# A nanobody against a VapC45 PIN-like domain protein

The target is a VapC45 PIN-like domain-containing protein from Pseudomonadota: MKAQIDENLPPALARAIDAIAGTDEHEVFHVREFVMPGTTDLELFDAATQRGIRVHVTQDHHHRKPAEREAIARLGLTVFVLAKGWSTFNHYERAARLLEWWPKMMQQAELVQPGAMFRVPHARASGGRLTQIKVSR

The starting binder is a nanobody of 119 residues: QVQLQESGGGLVQAGGSLRLSCAASGYTISKSPVGWYRQAPGKEREFVAAIDSGGIPNYADSVKGRFTISRDNAKNTVYLQMNSLKPEDTAVYYCAANILTDDSYTLYWGQGTQVTVSS

Folding the sequences together gives this model.
């Protein structure tokens, strides 16, 4: 499974997850490996699918614009949104917690229809659930 | 110290072609996204084209099908082949590299090269 980490998350997080997830043949990139400033989000998502990326992980406090959500759905990306509480982690805690969730996230991405969005709660992976985010409104 | 040197600009008639080069020193250009921006008089600098570390290009809509970006790793150089040029392509063209430093991506800029397309 190929995944990308959104630019609102650190490049080092992508490298940390990639190093461990590579054991299960997953690959993890940071979007700034592909993105120059001024590239539209539609161009970015299109380029991601050309690289075989199926998963997008973001820390987003605002809903994406409707056009971006439609592009994500059309291009077949599965999106995981880290819940607001994740902003209280330091970089070690965030990396450790994302590694905990990673197997469940990859399993979820294999089982869902393209274009689904899920919230990753602040909770531990053993005690929490991925919850689907409504696409409209 | 990272330096980007553009060349290949000039005056060309509409419908003509130019090839811009961006030679890098102090940095291995294949490690990060590298691209081209342009700025016409009185306008904001705008994205033109980029090539990523894996060699995948992307383009602004205004240049798709006319411009081609490429990279020669042995020469540490990025090229912009500009075909079917229009007067609206007249601008200063800047090379830029998106370099990872201290876990942050920062743009490094060349000095620019003038492209003038006459009717």
């Amino acid at each position: 499974m190929k995944a990308q980490i959104d630019e609102n998350l650190p490049p080092a997080l992508a490298r940390a997850i990639d190093a461990i997830a590579g054991t299960d043949e997953h690959e993890v990139f940071h979007v700034r490996e592909f993105v120059m400033p001024g590239t539209t989000d539609l161009e970015l998502f299109d380029a991601a699918t050309q690289r075989g990326i199926r998963v997008h992980v973001t820390q987003d406090h605002h809903h994406r614009k409707p056009a971006e959500r439609e592009a994500i759905a059309r291009l077949g990306l599965t999106v995981f949104v880290l819940a607001k509480g994740w902003s209280t982690f330091n970089h070690y805690e965030r990396a450790a917690r994302l590694l905990e969730w990673w197997p469940k996230m990859m399993q979820q991405a294999e089982l869902v229809q393209p274009g689904a969005m899920f919230r990753v709660p602040h909770a531990r992976a053993s005690g929490g659930r991925l919850t689907q985010i409504k696409v409209s409104r | 110290q990272v330096q980007l040197q553009e060349s290949g600009g000039g005056l060309v008639q509409a419908g003509g072609s130019l090839r811009l080069s961006c030679a890098a020193s102090g940095y291995t250009i294949s490690k990060s996204p590298v691209g081209w921006y342009r700025q016409a008089p009185g306008k904001e600098r705008e994205f033109v084209a980029a090539i990523d570390s894996g060699g995948i290009p992307n383009y602004a809509d205004s240049v798709k099908g006319r411009f081609t970006i490429s990279r020669d790793n042995a020469k540490n150089t990025v090229y912009l082949q500009m075909n079917s040029l229009k007067p609206e392509d007249t601008a200063v063209y800047y090379c830029a590299a998106n370099i990872l430093t201290d876990d942050s991506y920062t743009l490094y800029w060349g000095q620019g090269t003038q492209v003038t397309v006459s009717s």

Numbering runs sequentially along each chain and follows no antibody scheme. The site on the target centres on helical R32, E33 and F34 and the loop from V35 to T39. It also takes in a patch formed by P11, A12 and R15, and a helical stretch from E43 to R51.

All structures here, and all verdicts on whether binding rises, falls or holds, come from computation rather than measurement. Each step mutates the working design, the best one so far, and its mutations are carried forward only if the variant ranks higher.

## The CDRs around the target's central loop

D52I and I56V alter the binder's CDR2, where D52 lies against target F34 and forms a salt bridge with target R51, which binder I56 also touches. Is this variant a poorer binder than the working design? Yes, it is predicted to be poorer. No reliable binding geometry emerges, but losing the charge that pairs with R51 is a plausible cause.

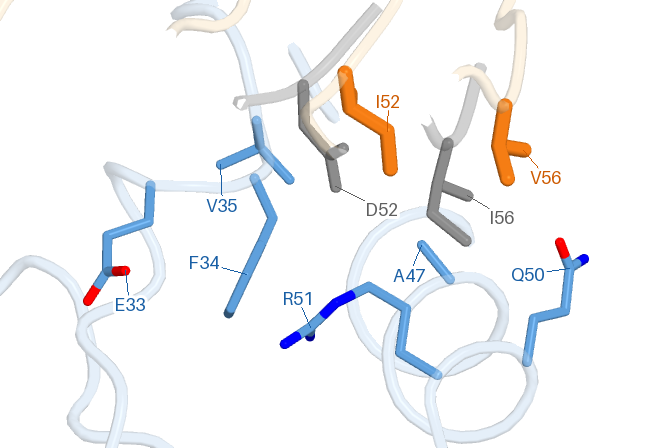
D52I and I56V near target F34, Q50 and R51, with old side chains in gray, new ones in orange and target residues in blue. These views use one predicted model apiece and draw its polar contacts as dashes; only those that persist from model to model count as bonds in the text.

S53K replaces a serine that grazes target E33, and Y105R replaces a ring resting on target P11 and R32. If this variant were made, would it lose grip? Yes, its grip is expected to loosen. Its placement is uncertain. An arginine beside target R32 may be repelled, though the lysine could share the blame.

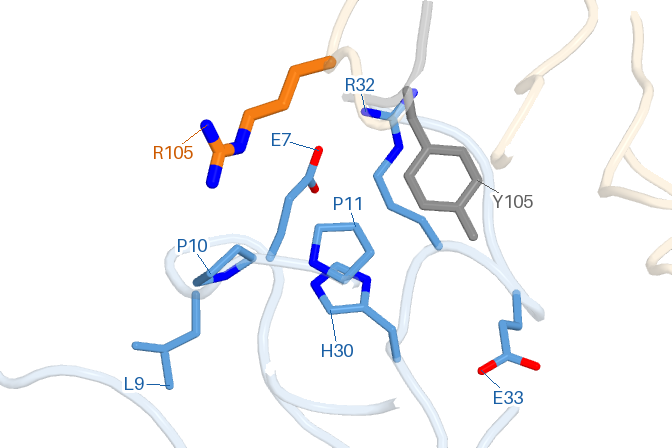
Y105R beside target P11, H30 and R32.

G35Y puts a large ring on a CDR1 glycine that only brushes target M36. Where does the variant land relative to the working design? Below it, in the prediction. No convincing complex is modelled. The glycine probably leaves room for the methionine that a tyrosine would take away.

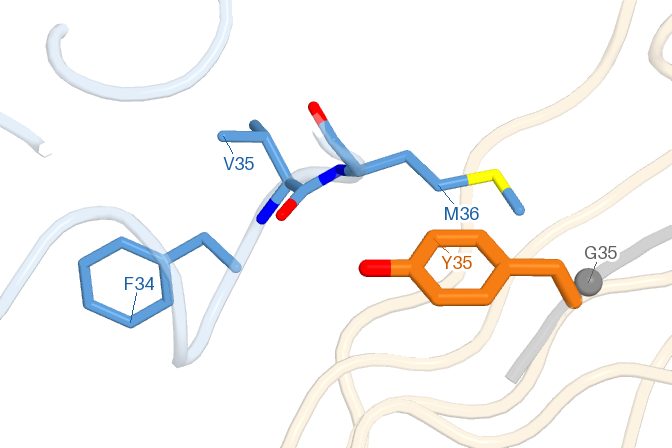
G35Y next to target F34, V35 and M36.

N58H changes an asparagine in faint contact with target T39, while Y105I changes the tyrosine on target P11 and R32. What happens to complex formation? It is predicted to be strongly favoured, and both mutations enter the working design.

Binder H58 meets target E43, and binder I105 covers target P11, R32 and E33. Binder S53 gains a backbone hydrogen bond with target F34, although some contacts made by binder D52, I56 and N98 fade. Histidine may suit the acidic neighbour, but this step cannot divide the credit.

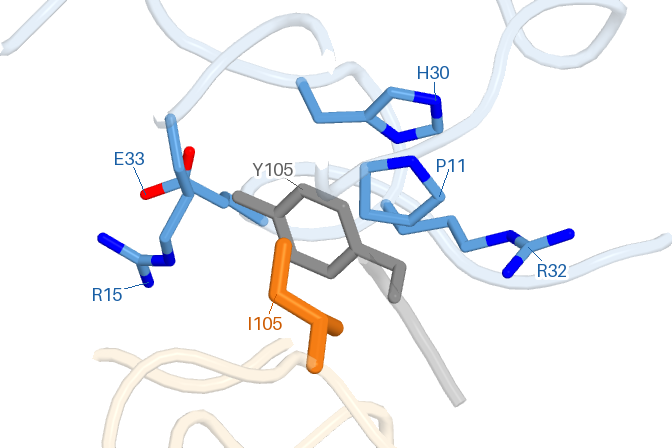
Y105I among target P11, R32 and E33, with the old binder laid onto the new pose.

D52F, D103Y and L107F introduce three aromatic rings. Binder D52 lightly touches target F34, V35, A47 and R51, binder D103 hydrogen-bonds through its backbone to target R15, and binder L107 skims target M36 and P37. Do these mutations gain affinity? No, predicted affinity drops sharply. The variant has no dependable pose. Added bulk may be responsible, as may the removal of acids near the target's arginines.

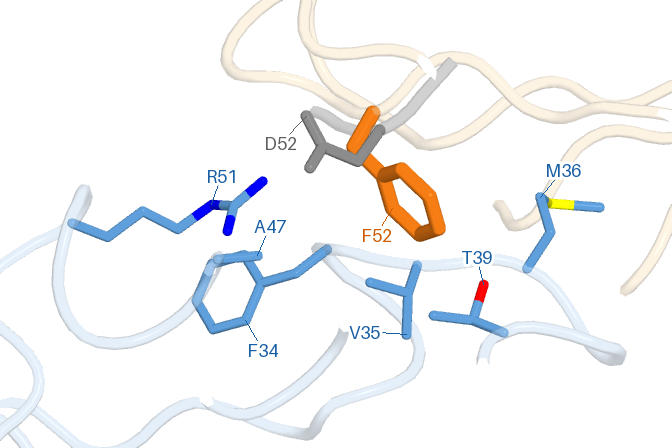
D52F near target F34, V35 and R51, with the variant laid onto the earlier design's pose.

## Position 33 and the surroundings of target M36

P33V replaces the CDR1 proline that nestles against target E33, F34, V35 and M36, and L100M replaces a leucine just reaching target R15. Is this variant a poorer binder? Yes, far poorer by computation. It cannot be placed with confidence. Valine branches close to the backbone and may fit badly here, but its effect is not separated from the methionine's.

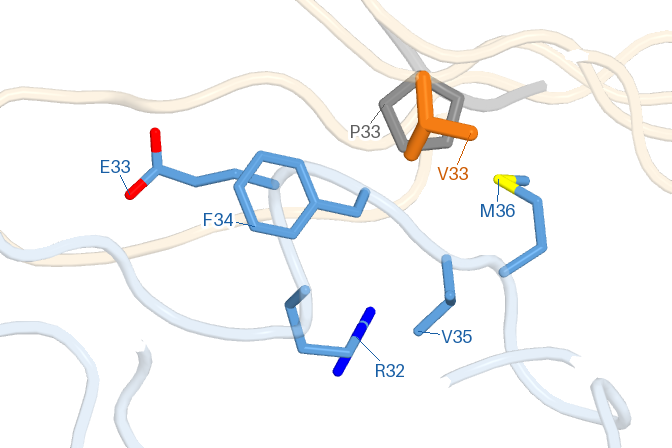
P33V facing target R32 through M36.

P33W alone puts the largest side chain in place of that proline, against target E33 through M36. Would the variant lose grip? Yes, its modelled grip loosens greatly. No clear pose results, and the likely reason is that the indole is too big for so close an approach.

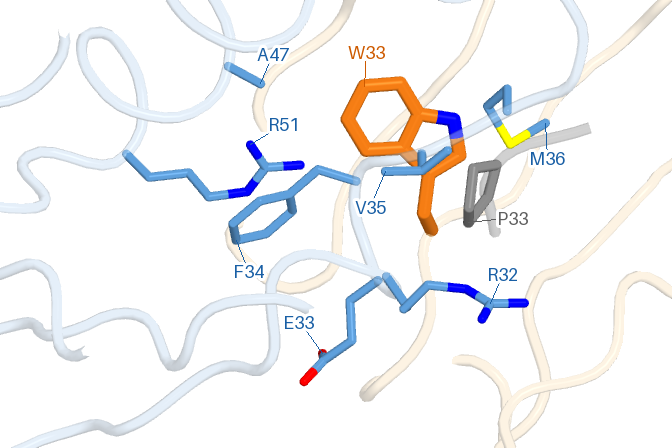
P33W with target R32 through M36, A47 and R51.

P33L gives the same proline's place on target E33 through M36 to leucine, while T101R changes a CDR3 threonine with no lasting target contact. Where does this variant land? Far below the working design in the computed ranking.

Binder L33 touches the same residues as the proline, and binder R101 finds no steady partner. The nanobody shifts, bringing its I56 onto target R51 but parting its S53 from target F34 and its F47 from target G38. Those losses may matter in this setting, though the contacts alone do not explain so large a fall.

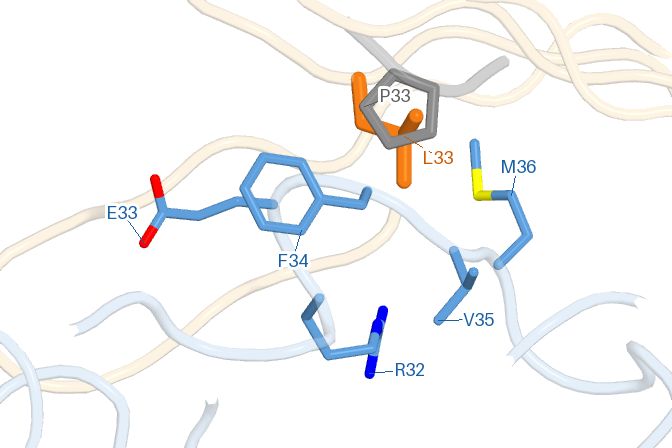
P33L against target E33, F34, V35 and M36.

P33Y offers target E33 through M36 a phenol ring instead of the compact proline. How does complex formation respond? It is predicted to be strongly disfavoured. There is no trustworthy pose to inspect, but the result resembles that of tryptophan and points to crowding.

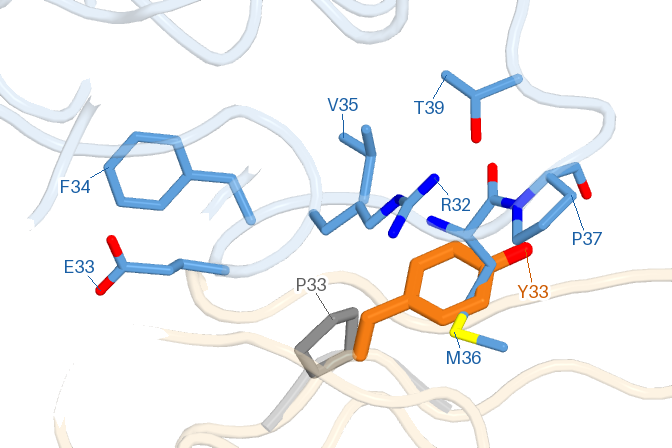
P33Y near target R32 through P37, with the variant laid onto the earlier design's pose.

A50Y enlarges a CDR2 alanine that sits against target M36. Is it a gain-of-affinity mutation? No, it greatly reduces predicted affinity.

The tyrosine touches target V35, M36 and T39 and hydrogen-bonds to T39. Binder S53 also gains a backbone hydrogen bond to target R51, and binder L107 reaches target M36. These added contacts do not account for the loss. Perhaps the ring strains the fit around the methionine.

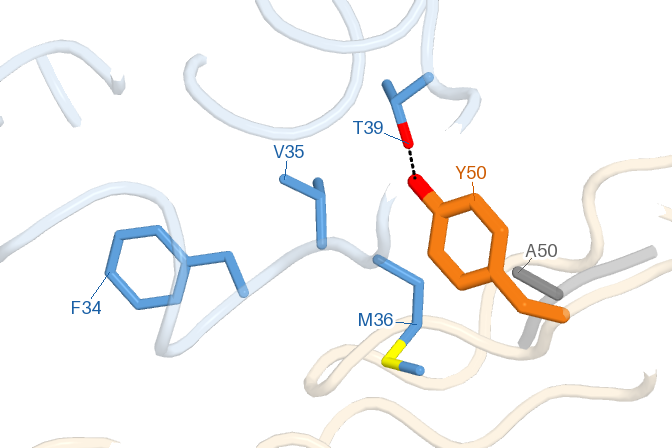
A50Y beside target V35, M36 and T39.

P33F swaps the proline on target E33 through M36 for a purely hydrocarbon ring. Is the variant a poorer binder? Yes, it is predicted to be much poorer, and its position is unresolved. Tryptophan, tyrosine and phenylalanine each fare badly on their own, which suggests that ring bulk matters more than any polar group.

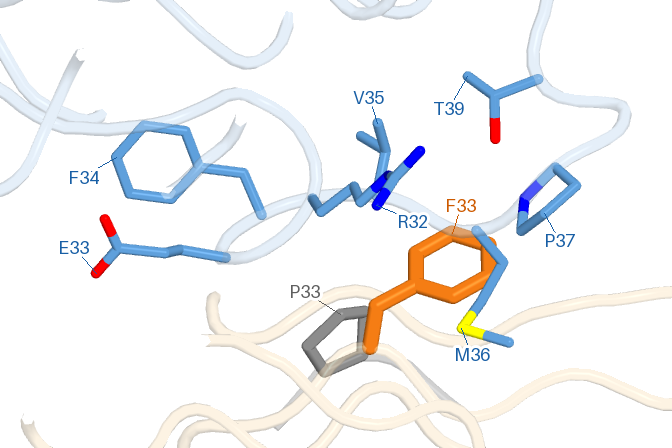
P33F near target R32 through P37, with the variant laid onto the earlier design's pose.

P33L and T101R now come with I105Y. Binder P33 lies on target E33 through M36, binder T101 has no steady partner, and binder I105 touches target P11, R32 and E33. Would this variant lose grip? No, its grip is predicted to tighten, and all three mutations are carried forward.

Binder L33 keeps the proline's partners, binder R101 stays free, and the restored Y105 lies on target P11, H30 and R32. The pose shifts so that binder F47 meets target M36 and T39, and binder D52 meets target F34. Binder S53 again lets go of F34, so that bond appears dispensable.

Only position 105 distinguishes this variant from the earlier P33L and T101R pair, so tyrosine clearly beats isoleucine in this background. Its broad ring may support the orientation that leucine favours.

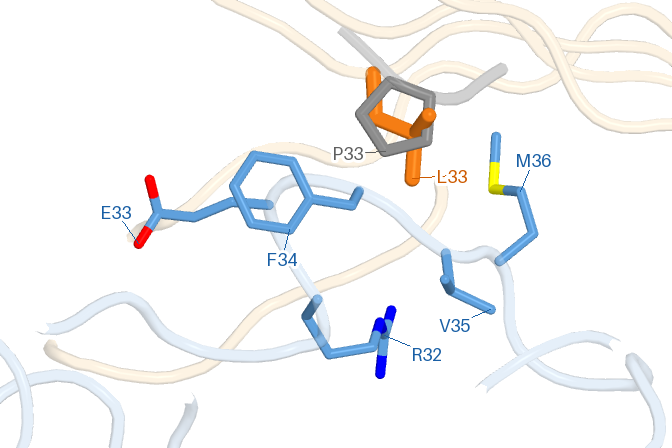
P33L alongside target R32 through M36.

## CDR1 and CDR3 near target R32

L33F puts a ring where leucine meets target E33 through M36, and Y105E puts an acid where tyrosine covers target P11, H30 and R32. Where does the variant land? It is computed to fall far below the working design, with no settled pose. Phenylalanine probably crowds the site as before, and any attraction between glutamate and R32 seems insufficient to rescue it.

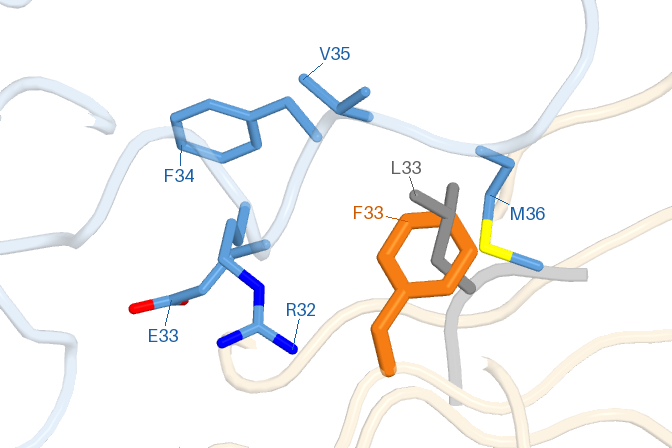
L33F facing target R32 through M36.

N98D adds a charge to a CDR3 residue that touches target M36 and hydrogen-bonds to both the backbone and side chain of target R32. What is the effect on complex formation? It is predicted to be heavily disfavoured, and no reliable arrangement is found. An acid beside arginine looks attractive, but aspartate lacks the amide's hydrogen-bond donor. It probably cannot satisfy the target's backbone carbonyl, and burying its charge beside methionine may be costly.

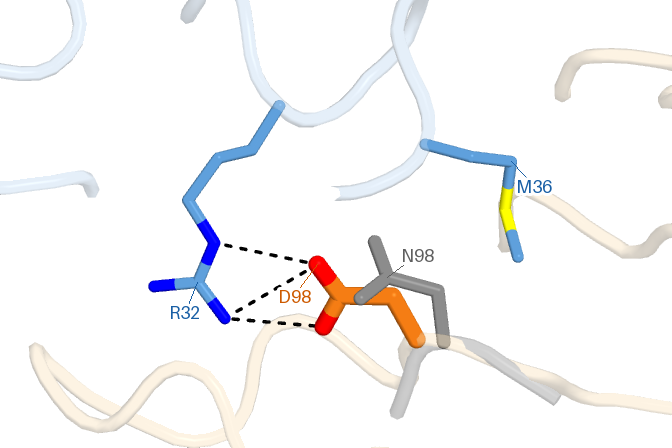
N98D with target R32 and M36.

## CDR2 and the flanks of the site

L33D places an acid at the leucine's contact with target E33 through M36. H58V removes a histidine that, in the current pose, touches target V35 and hydrogen-bonds to the backbone of target F34 and M36. Does the pair gain affinity? No, computed affinity falls steeply. Without a credible pose the cause is uncertain, though a charge against this largely nonpolar stretch is a likely burden.

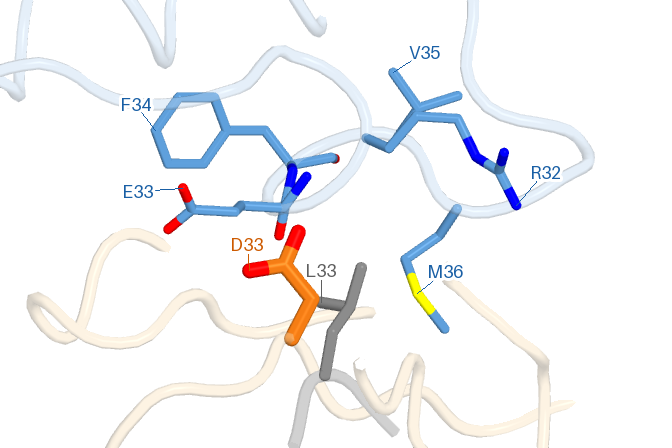
L33D against target E33, F34, V35 and M36.

L33F and I56Y enlarge the leucine on target E33 through M36 and the isoleucine on target R51. Is this variant a poorer binder? Yes, it is expected to be far poorer. Its binding geometry is undefined. The ring at binder position 33 could be enough to explain this, so little can be concluded about I56Y.

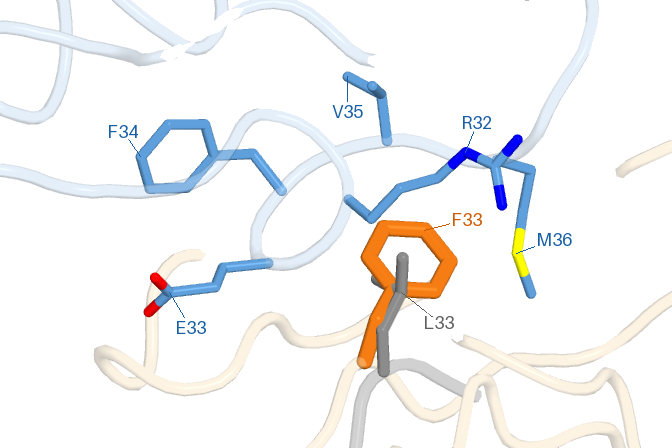
L33F beside target E33, F34, V35 and M36.

Y59R, L100R and L107F span the interface. Binder Y59 grazes target E43, binder L100 rests on target P11, and binder L107 lies against target M36 and P37. Would the variant lose grip? Yes, its predicted grip loosens severely. No firm pose appears. Disturbing both leucine contacts may outweigh any attraction between the new R59 and target E43.

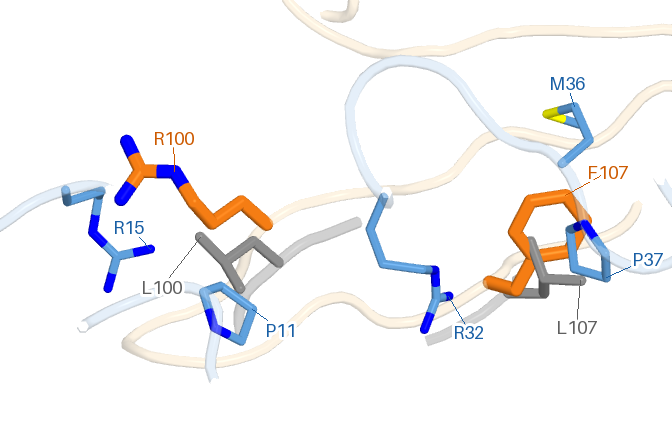
L107F and L100R near target P11, R15, M36 and P37.

H58L puts a nonpolar side chain in place of the histidine that touches target V35 and bonds to the backbone of target F34 and M36. Where does this variant land? Above the working design in the prediction, so the mutation is kept.

The leucine settles against target E43 and A47. Binder F47 also reaches E43, the backbone of binder P57 hydrogen-bonds to target Q50, and binder D61 no longer sits close to the like-charged E43. A snugger fit on the helix and less repulsion plausibly outweigh the histidine's lost bonds.

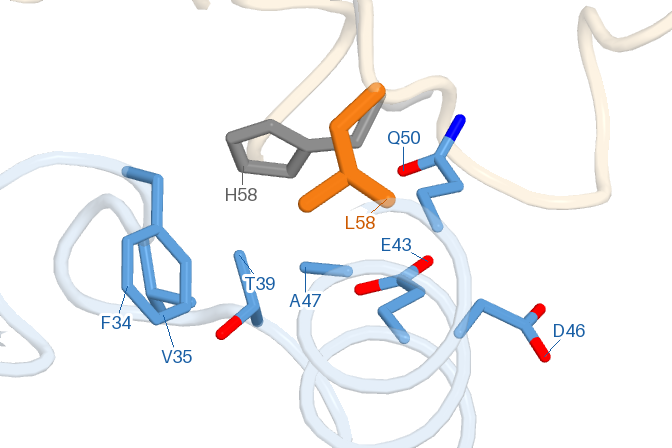
H58L among target V35, E43, A47 and Q50.

## The whole interface

The best design carries P33L, N58L and T101R relative to the start and is predicted to bind far better, with a confidently modelled interface.

Its sequence is: QVQLQESGGGLVQAGGSLRLSCAASGYTISKSLVGWYRQAPGKEREFVAAIDSGGIPLYADSVKGRFTISRDNAKNTVYLQMNSLKPEDTAVYYCAANILRDDSYTLYWGQGTQVTVSS

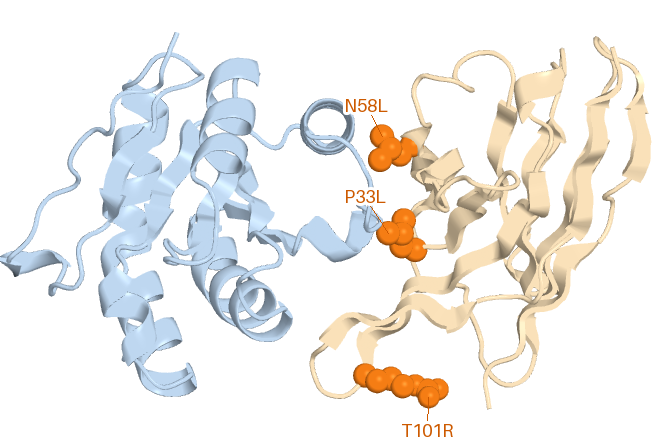
The final complex, with the target in pale blue, the binder in pale orange and side chains that differ from the start as orange spheres.

What does this target want from a binder? The predictions favour a close, mostly nonpolar enclosure for target M36, built from binder L33, Y37, F47, A50, N98 and L107. Binder positions 35 and 50 do better small than as tyrosine, and position 98 prefers a neutral amide that can bond to target R32. Position 33 accepts proline, or leucine when tyrosine occupies 105.

On one flank, the favoured design lays Y105 and L100 on target P11 and pairs its D103 with target R15. On the other, it sets L58 and I56 against the target's helix, with salt bridges from binder D52 to target R51 and from binder K64 to target D46. Those charge pairs are modelled but never tested singly, and binder R101 has no demonstrated role.

The predictions argue most clearly against aromatic rings at binder positions 33, 35 and 50 and against aspartate at 98, even where a mutation seems to promise extra contacts or a matching charge.